Side-chain recognition between a minibinder and a plasmid stabilization protein

The target is a plasmid stabilization protein from Rhizobiaceae. Its site is formed by helices and neighbouring strands, which present a mixture of nonpolar and charged side chains to a minibinder of 71 residues.

Target sequence: MRRRGVRLSERAADDLTAIYDYVADTNPDAGGRVIKGITAKIKAIAASGLTGVSREHMKSGLRMIAVRNHLVYFRVTASHVFVLRILHGRQDISSKDFPESET

Starting binder sequence: MAKAALSKKKLSKKQKKEVRKTVKEAMKEILKEAIEKIEKEEEEEKEWYYPEKVLDKIEYAIDYALAKARQ

The predicted pose of the binder on its target:
């Protein structure tokens, strides 16, 4: 069994907090379900290995997977999954959300 | 006291606001504690990432707050 450890960036943790706060403003149960859906997907990535869609054009090694209306951006190494951002699918994803156009 | 128990299936508007506030505060405290641990060690400068258990703590805080509001 080759489960990877999970690491959550500071930006991704802030994203998660903001998502809960936004959804729970209307419905705390929905907020809880959204967060748990996201955390469950992250753990599934760690347990399964290579998954999600490549976003190599945005940044080397970047991958993305959708969880309902949210997008989880991450990288995978042999030992870890590094969660970098968790954004709503309709958020403006500009170069400022990732190191813009770094070579 | 005939109807002292709150609806276990549905939260009131007041209970919803309280759950939201409780979870938000819990998440802030979880993250603050994790950052303070990292800063205290100083040897962790190459990667400033939260460990996986932060996710578990957040999930627990959500479950606890919802369950408590329903009881």
């Amino acid at each position: 069994m080759r489960r990877r450890g999970v690491r959550l960036s500071e930006r991704a943790a802030d994203d998660l907090t903001a998502i809960y706060d936004y959804v729970a403003d209307t419905n705390p149960d929905a907020g809880g379900r959204v967060i748990k859906g996201i955390t469950a997907k992250i753990k599934a990535i760690a347990a399964s290995g290579l998954t999600g869609v490549s976003r190599e054009h945005m940044k080397s090694g970047l991958r993305m997977i959708a969880v309902r209306n949210h997008l989880v951006y991450f990288r995978v190494t042999a030992s870890h999954v590094f969660v970098l951002r968790i954004l709503h699918g309709r958020q403006d994803i500009s170069s400022k959300d990732f190191p813009e156009s770094e070579t | 006291m005939a109807k002292a128990a709150l609806s276990k299936k549905k939260l009131s508007k007041k209970q919803k606001k309280e759950v939201r506030k409780t979870v938000k505060e819990a998440m802030k405290e979880i993250l603050k504690e994790a950052i303070e641990k990292i800063e205290k060690e100083e040897e962790e400068e190459k990667e400033w990432y939260y460990p996986e258990k932060v996710l578990d703590k957040i999930e627990y805080a959500i479950d606890y707050a919802l369950a408590k509001a329903r009881q």

All structures and effects on binding described here are computed, not measured. Each mutant is made from, and compared with, the best design so far, called the incumbent.

1. Trp48→Arg, in a binder loop, leaves predicted binding about the same. Tryptophan rests against target Glu10, and arginine keeps that contact while adding a hydrogen bond between the two backbones. No salt bridge forms despite the opposite charges, and the starting design remains the incumbent.

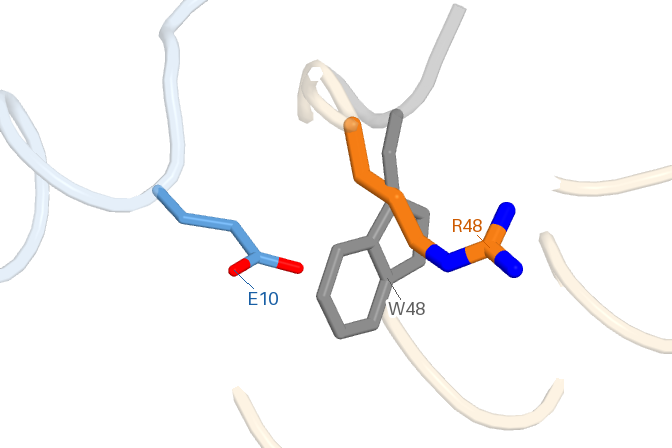
Trp48→Arg beside target Glu10, with the old side chain in gray, the new one in orange and target residues in blue. These views use one predicted model apiece and draw its polar contacts as dashes; the text goes by what most predictions agree on, which may be fewer bonds.

2. Lys24→Glu, in the binder's second helix, is predicted to weaken binding. The lysine lies against target Asp21 and forms a salt bridge with it, whereas the mutant cannot be placed reliably on the target. Exchanging an attraction for a repulsion between carboxylates is the likely cause, and Lys24 stays.

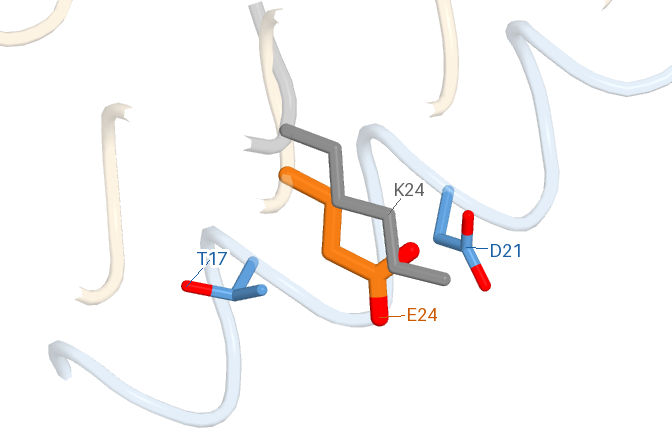
Lys24→Glu with target Thr17 and Asp21.

3. With Tyr49→Met in the loop, the design is less likely to bind, by the model. The tyrosine spreads across target strand residues Arg7, Leu8, Ser9, Phe82 and Leu84. The mutant's binding geometry is uncertain, but a thin, flexible side chain plausibly covers this surface less well than an aromatic ring. Tyr49 is retained.

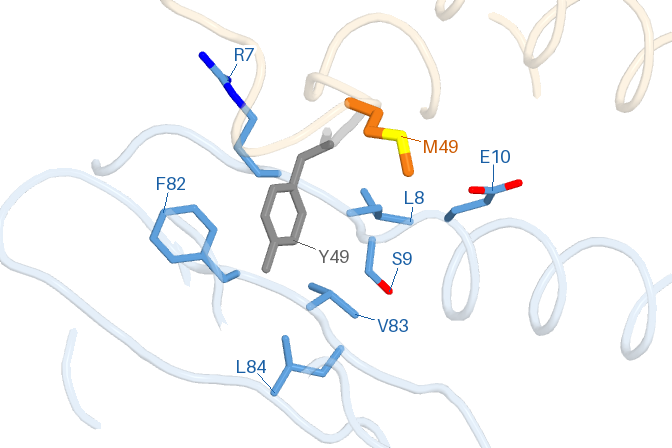
Tyr49→Met among target Arg7, Leu8, Ser9, Phe82 and Leu84.

4. Pro51→Asp, further along the loop, is expected to reduce affinity and is set aside. Proline only grazes target Val6 and Arg7, and no dependable complex emerges for the mutant. So faint a contact explains little, although the rigid proline ring may help to shape the loop.

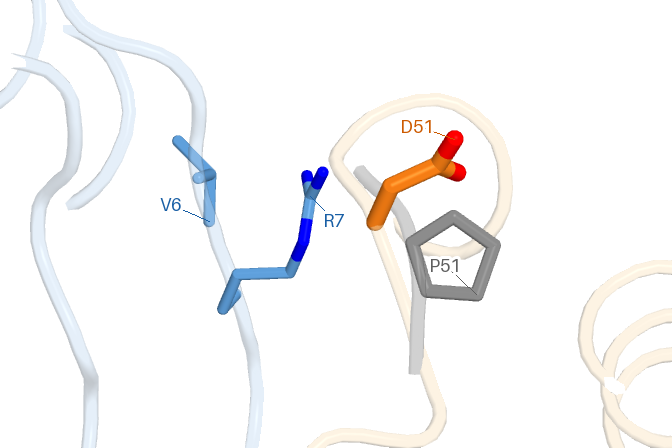
Pro51→Asp near target Val6 and Arg7.

5. The loop mutant Glu47→Asp is predicted to bind more tightly and becomes the incumbent. Glutamate has no lasting contact with the target, and the shorter aspartate merely brushes target Pro99 and Glu100, while binder Trp48 loses touch with target Glu10. These contacts do not account for the gain.

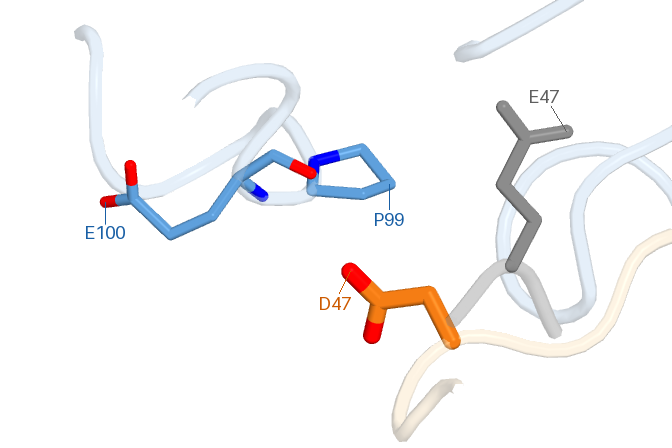
Glu47→Asp near target Pro99 and Glu100, with the old binder laid onto the new pose.

6. Lys16→Ile, in the second helix, makes no appreciable difference to predicted affinity and is not kept. Both side chains lean on target Pro28, which suggests that this contact needs a hydrocarbon surface more than a charge. Elsewhere, gains and losses appear to balance: binder Leu11 reaches target Pro28, for example, while binder Ile62 leaves target Gly32.

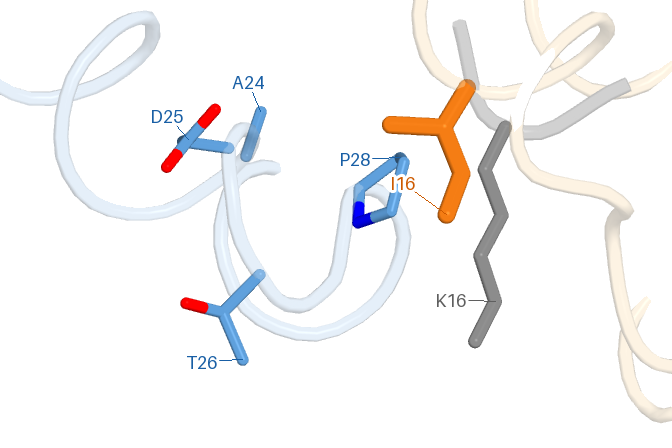
Lys16→Ile with target Ala24, Asp25, Thr26 and Pro28.

7. After Leu11→His, in the loop preceding the second helix, predicted binding is weaker. Leucine does not consistently reach the target, and histidine makes only glancing contact with target Asp29. Binder Ile62 also parts from target Tyr20, so the cost may be indirect, through a shift in packing. Leu11 stays.

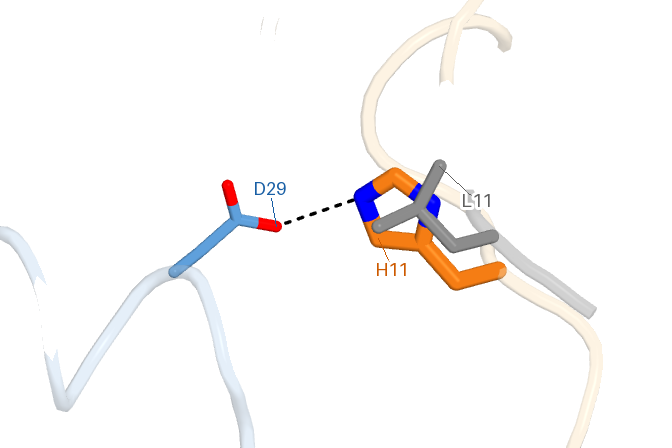
Leu11→His near target Asp29.

8. Ile35→Lys, in the second helix, is expected to enhance affinity. Isoleucine has no regular partner on the target, but the longer, positively charged lysine forms a salt bridge with target Glu10. Binder Trp48 regains its contact with that glutamate, while binder Tyr50 loses one with target Ser9. The new ion pair is the likeliest source of the gain, and the mutation is carried forward.

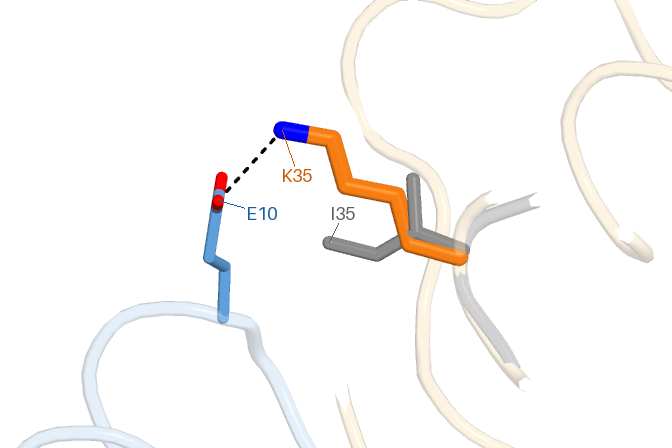
Ile35→Lys beside target Glu10.

9. Leu31→Phe, one helical turn away, gives stronger predicted binding and a new incumbent. Leucine touches target Ala13, whereas phenylalanine spans both Ala13 and Leu8 of the target, and binder Tyr50 returns to target Ser9. The larger ring probably covers more of the nonpolar patch where the target's helix and strand meet.

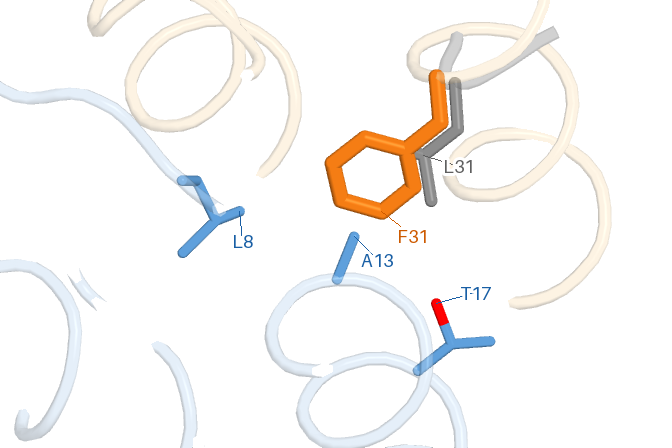
Leu31→Phe with target Leu8, Ala13 and Thr17.

10. The Lys24→Met mutant is about as likely to bind as the incumbent, by the model. Methionine gives up the salt bridge with target Asp21 but lies along target Thr17, Tyr20 and Asp21, while binder Arg20 loses its hydrogen bond to that aspartate's backbone. Broader packing seems to repay the lost polar contacts, so the position accepts this neutral side chain though not glutamate. Lys24 is retained.

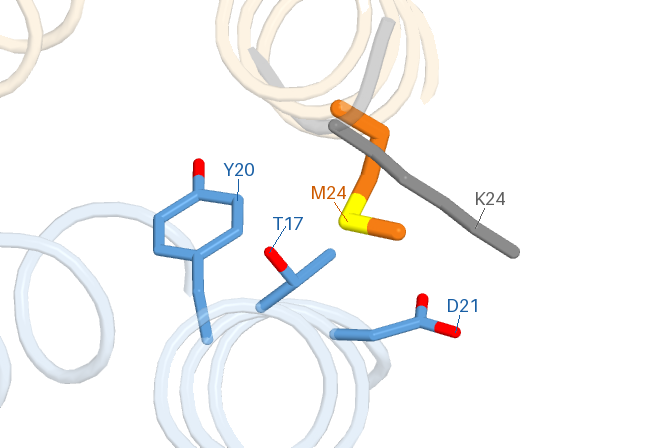
Lys24→Met alongside target Thr17, Tyr20 and Asp21.

11. With Phe31→Glu, the design is predicted to bind far more weakly. The ring's contacts with target Leu8 and Ala13 disappear, and the new carboxylate sits near the negative charge of target Asp14. Lost nonpolar packing and added repulsion probably act together, outweighing new contacts of binder Leu55 with target Leu8 and binder Ile62 with target Tyr20. Phe31 stays.

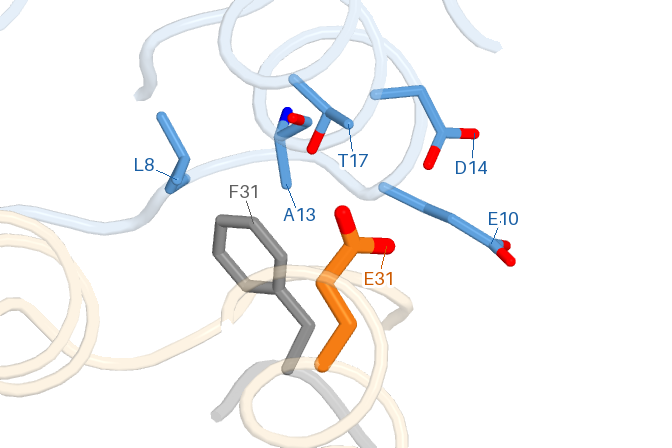
Phe31→Glu among target Leu8, Glu10, Ala13, Asp14 and Thr17.

12. Lys35→Asp lowers the expected affinity and is not adopted. The salt bridge with target Glu10 is lost, and the short, acidic side chain finds no stable partner. A new backbone hydrogen bond between binder Trp48 and target Glu10 does not make up the difference, which supports the inference that a positive charge is useful at binder position 35.

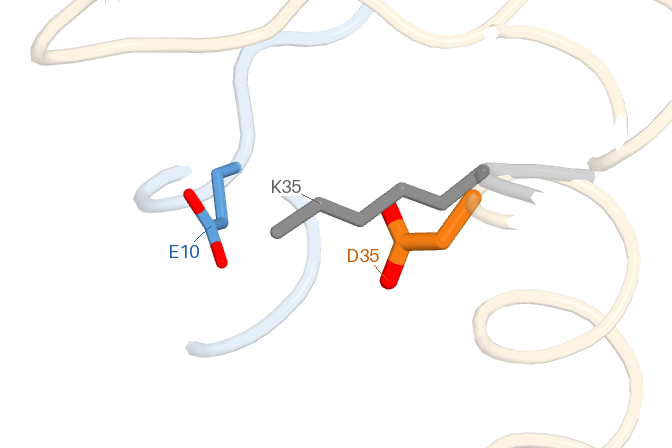
Lys35→Asp with target Glu10.

13. Trp48→Glu makes the design less likely to bind, by the model. In place of a ring resting on target Glu10, the loop now holds a carboxylate close to it. Since arginine is tolerated here, charge repulsion is a better explanation than loss of the ring. The incumbent is unchanged.

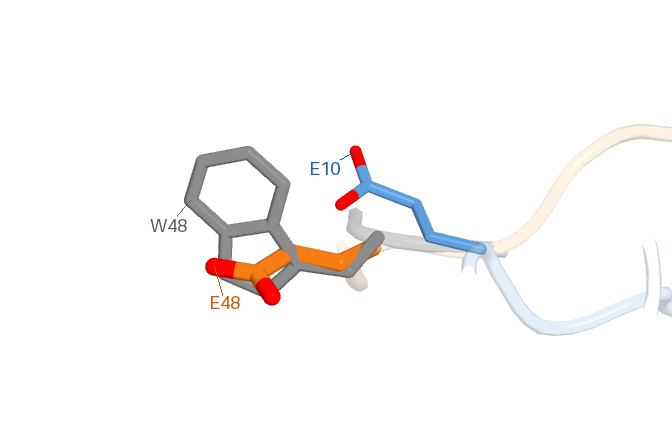
Trp48→Glu near target Glu10.

14. For Arg20→Met, in the second helix, predicted binding is much weaker. Arginine forms salt bridges with target Asp21 and Asp25 and a hydrogen bond to the Asp21 backbone. Methionine lies against target Asp21, Ala24 and Asp25 but makes none of those polar interactions. This acidic patch appears to need the charged guanidinium group, for which packing alone is no substitute, and Arg20 is kept.

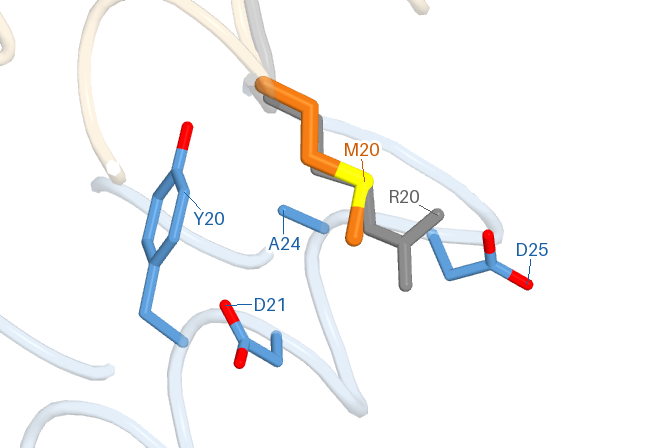
Arg20→Met with target Tyr20, Asp21, Ala24 and Asp25.

15. The Trp48→Val mutant is predicted to bind more tightly and takes over as the incumbent. Valine touches target Glu10, as tryptophan does, while binder Glu52 loses its hydrogen bonding to the backbone of target Val6. The contacts offer no clear reason for the improvement. A small, branched, uncharged residue may simply fit this loop better.

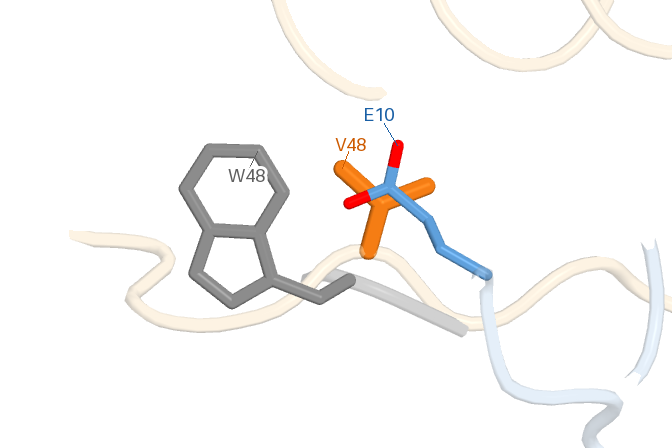
Trp48→Val beside target Glu10.

16. Asp47→Glu, which restores the starting residue, is expected to reduce affinity, so Asp47 stays. In the incumbent the aspartate has no persistent target contact, while glutamate skims target Pro99, Glu100 and Ser101. Light contact with this segment thus accompanies both a gain and a loss, and is unlikely to be the cause. The repeated preference for aspartate may instead reflect the conformation of the binder's loop.

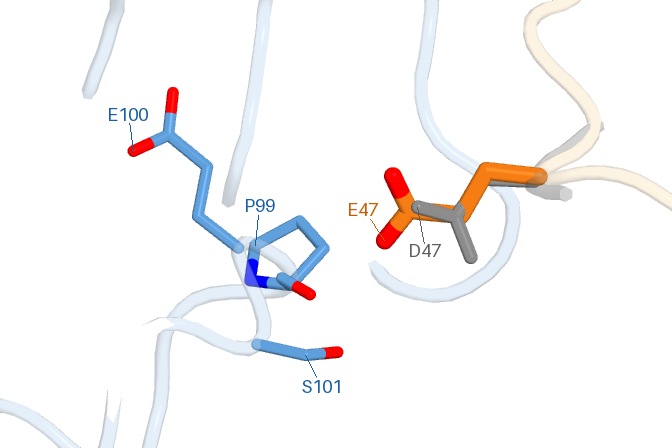
Asp47→Glu near target Pro99, Glu100 and Ser101.

The best design of the series is Leu31→Phe/Ile35→Lys/Glu47→Asp/Trp48→Val. Its predicted binding is far stronger than that of the starting design, and its interface is modelled with confidence.

Final binder sequence: MAKAALSKKKLSKKQKKEVRKTVKEAMKEIFKEAKEKIEKEEEEEKDVYYPEKVLDKIEYAIDYALAKARQ

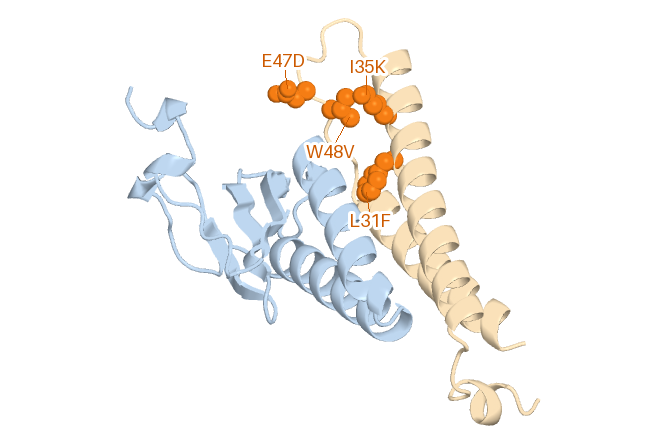
The whole final complex, with the target in pale blue, the binder in pale orange and the side chains that differ from the start as orange spheres.

For this target, the predictions favor a binder helix that sets positive charges against acidic residues and an aromatic ring against the nonpolar patch between them. Binder Arg20 pairs with target Asp21 and Asp25, binder Lys35 with target Glu10, and binder Phe31 covers target Leu8 and Ala13. Binder position 24 can offer either lysine's salt bridge or methionine's packing, and position 16 takes lysine or isoleucine. In the binder's loops, the preference is for aromatic Tyr49 over the target's strands and compact Val48, together with Leu11, Asp47 and Pro51, whose contributions may be indirect.

The rest of the modelled interface is not tested by mutation. Binder Tyr50 makes a backbone hydrogen bond with target Leu8, and binder Val19, Val23, Met27, Leu55, Ile62 and Leu66 supply nonpolar packing against the target's helices. Binder Asp56 and Glu59 pair with target Lys43, binder Asp63 with target Lys36, and binder Arg70 with target Asp29.

The predictions disfavor acidic side chains at binder positions 24, 31, 35 and 48, all of which lie near target carboxylates. The largest predicted losses come from replacing the charge at binder position 20 with a nonpolar chain, and the ring at position 31 with an acid.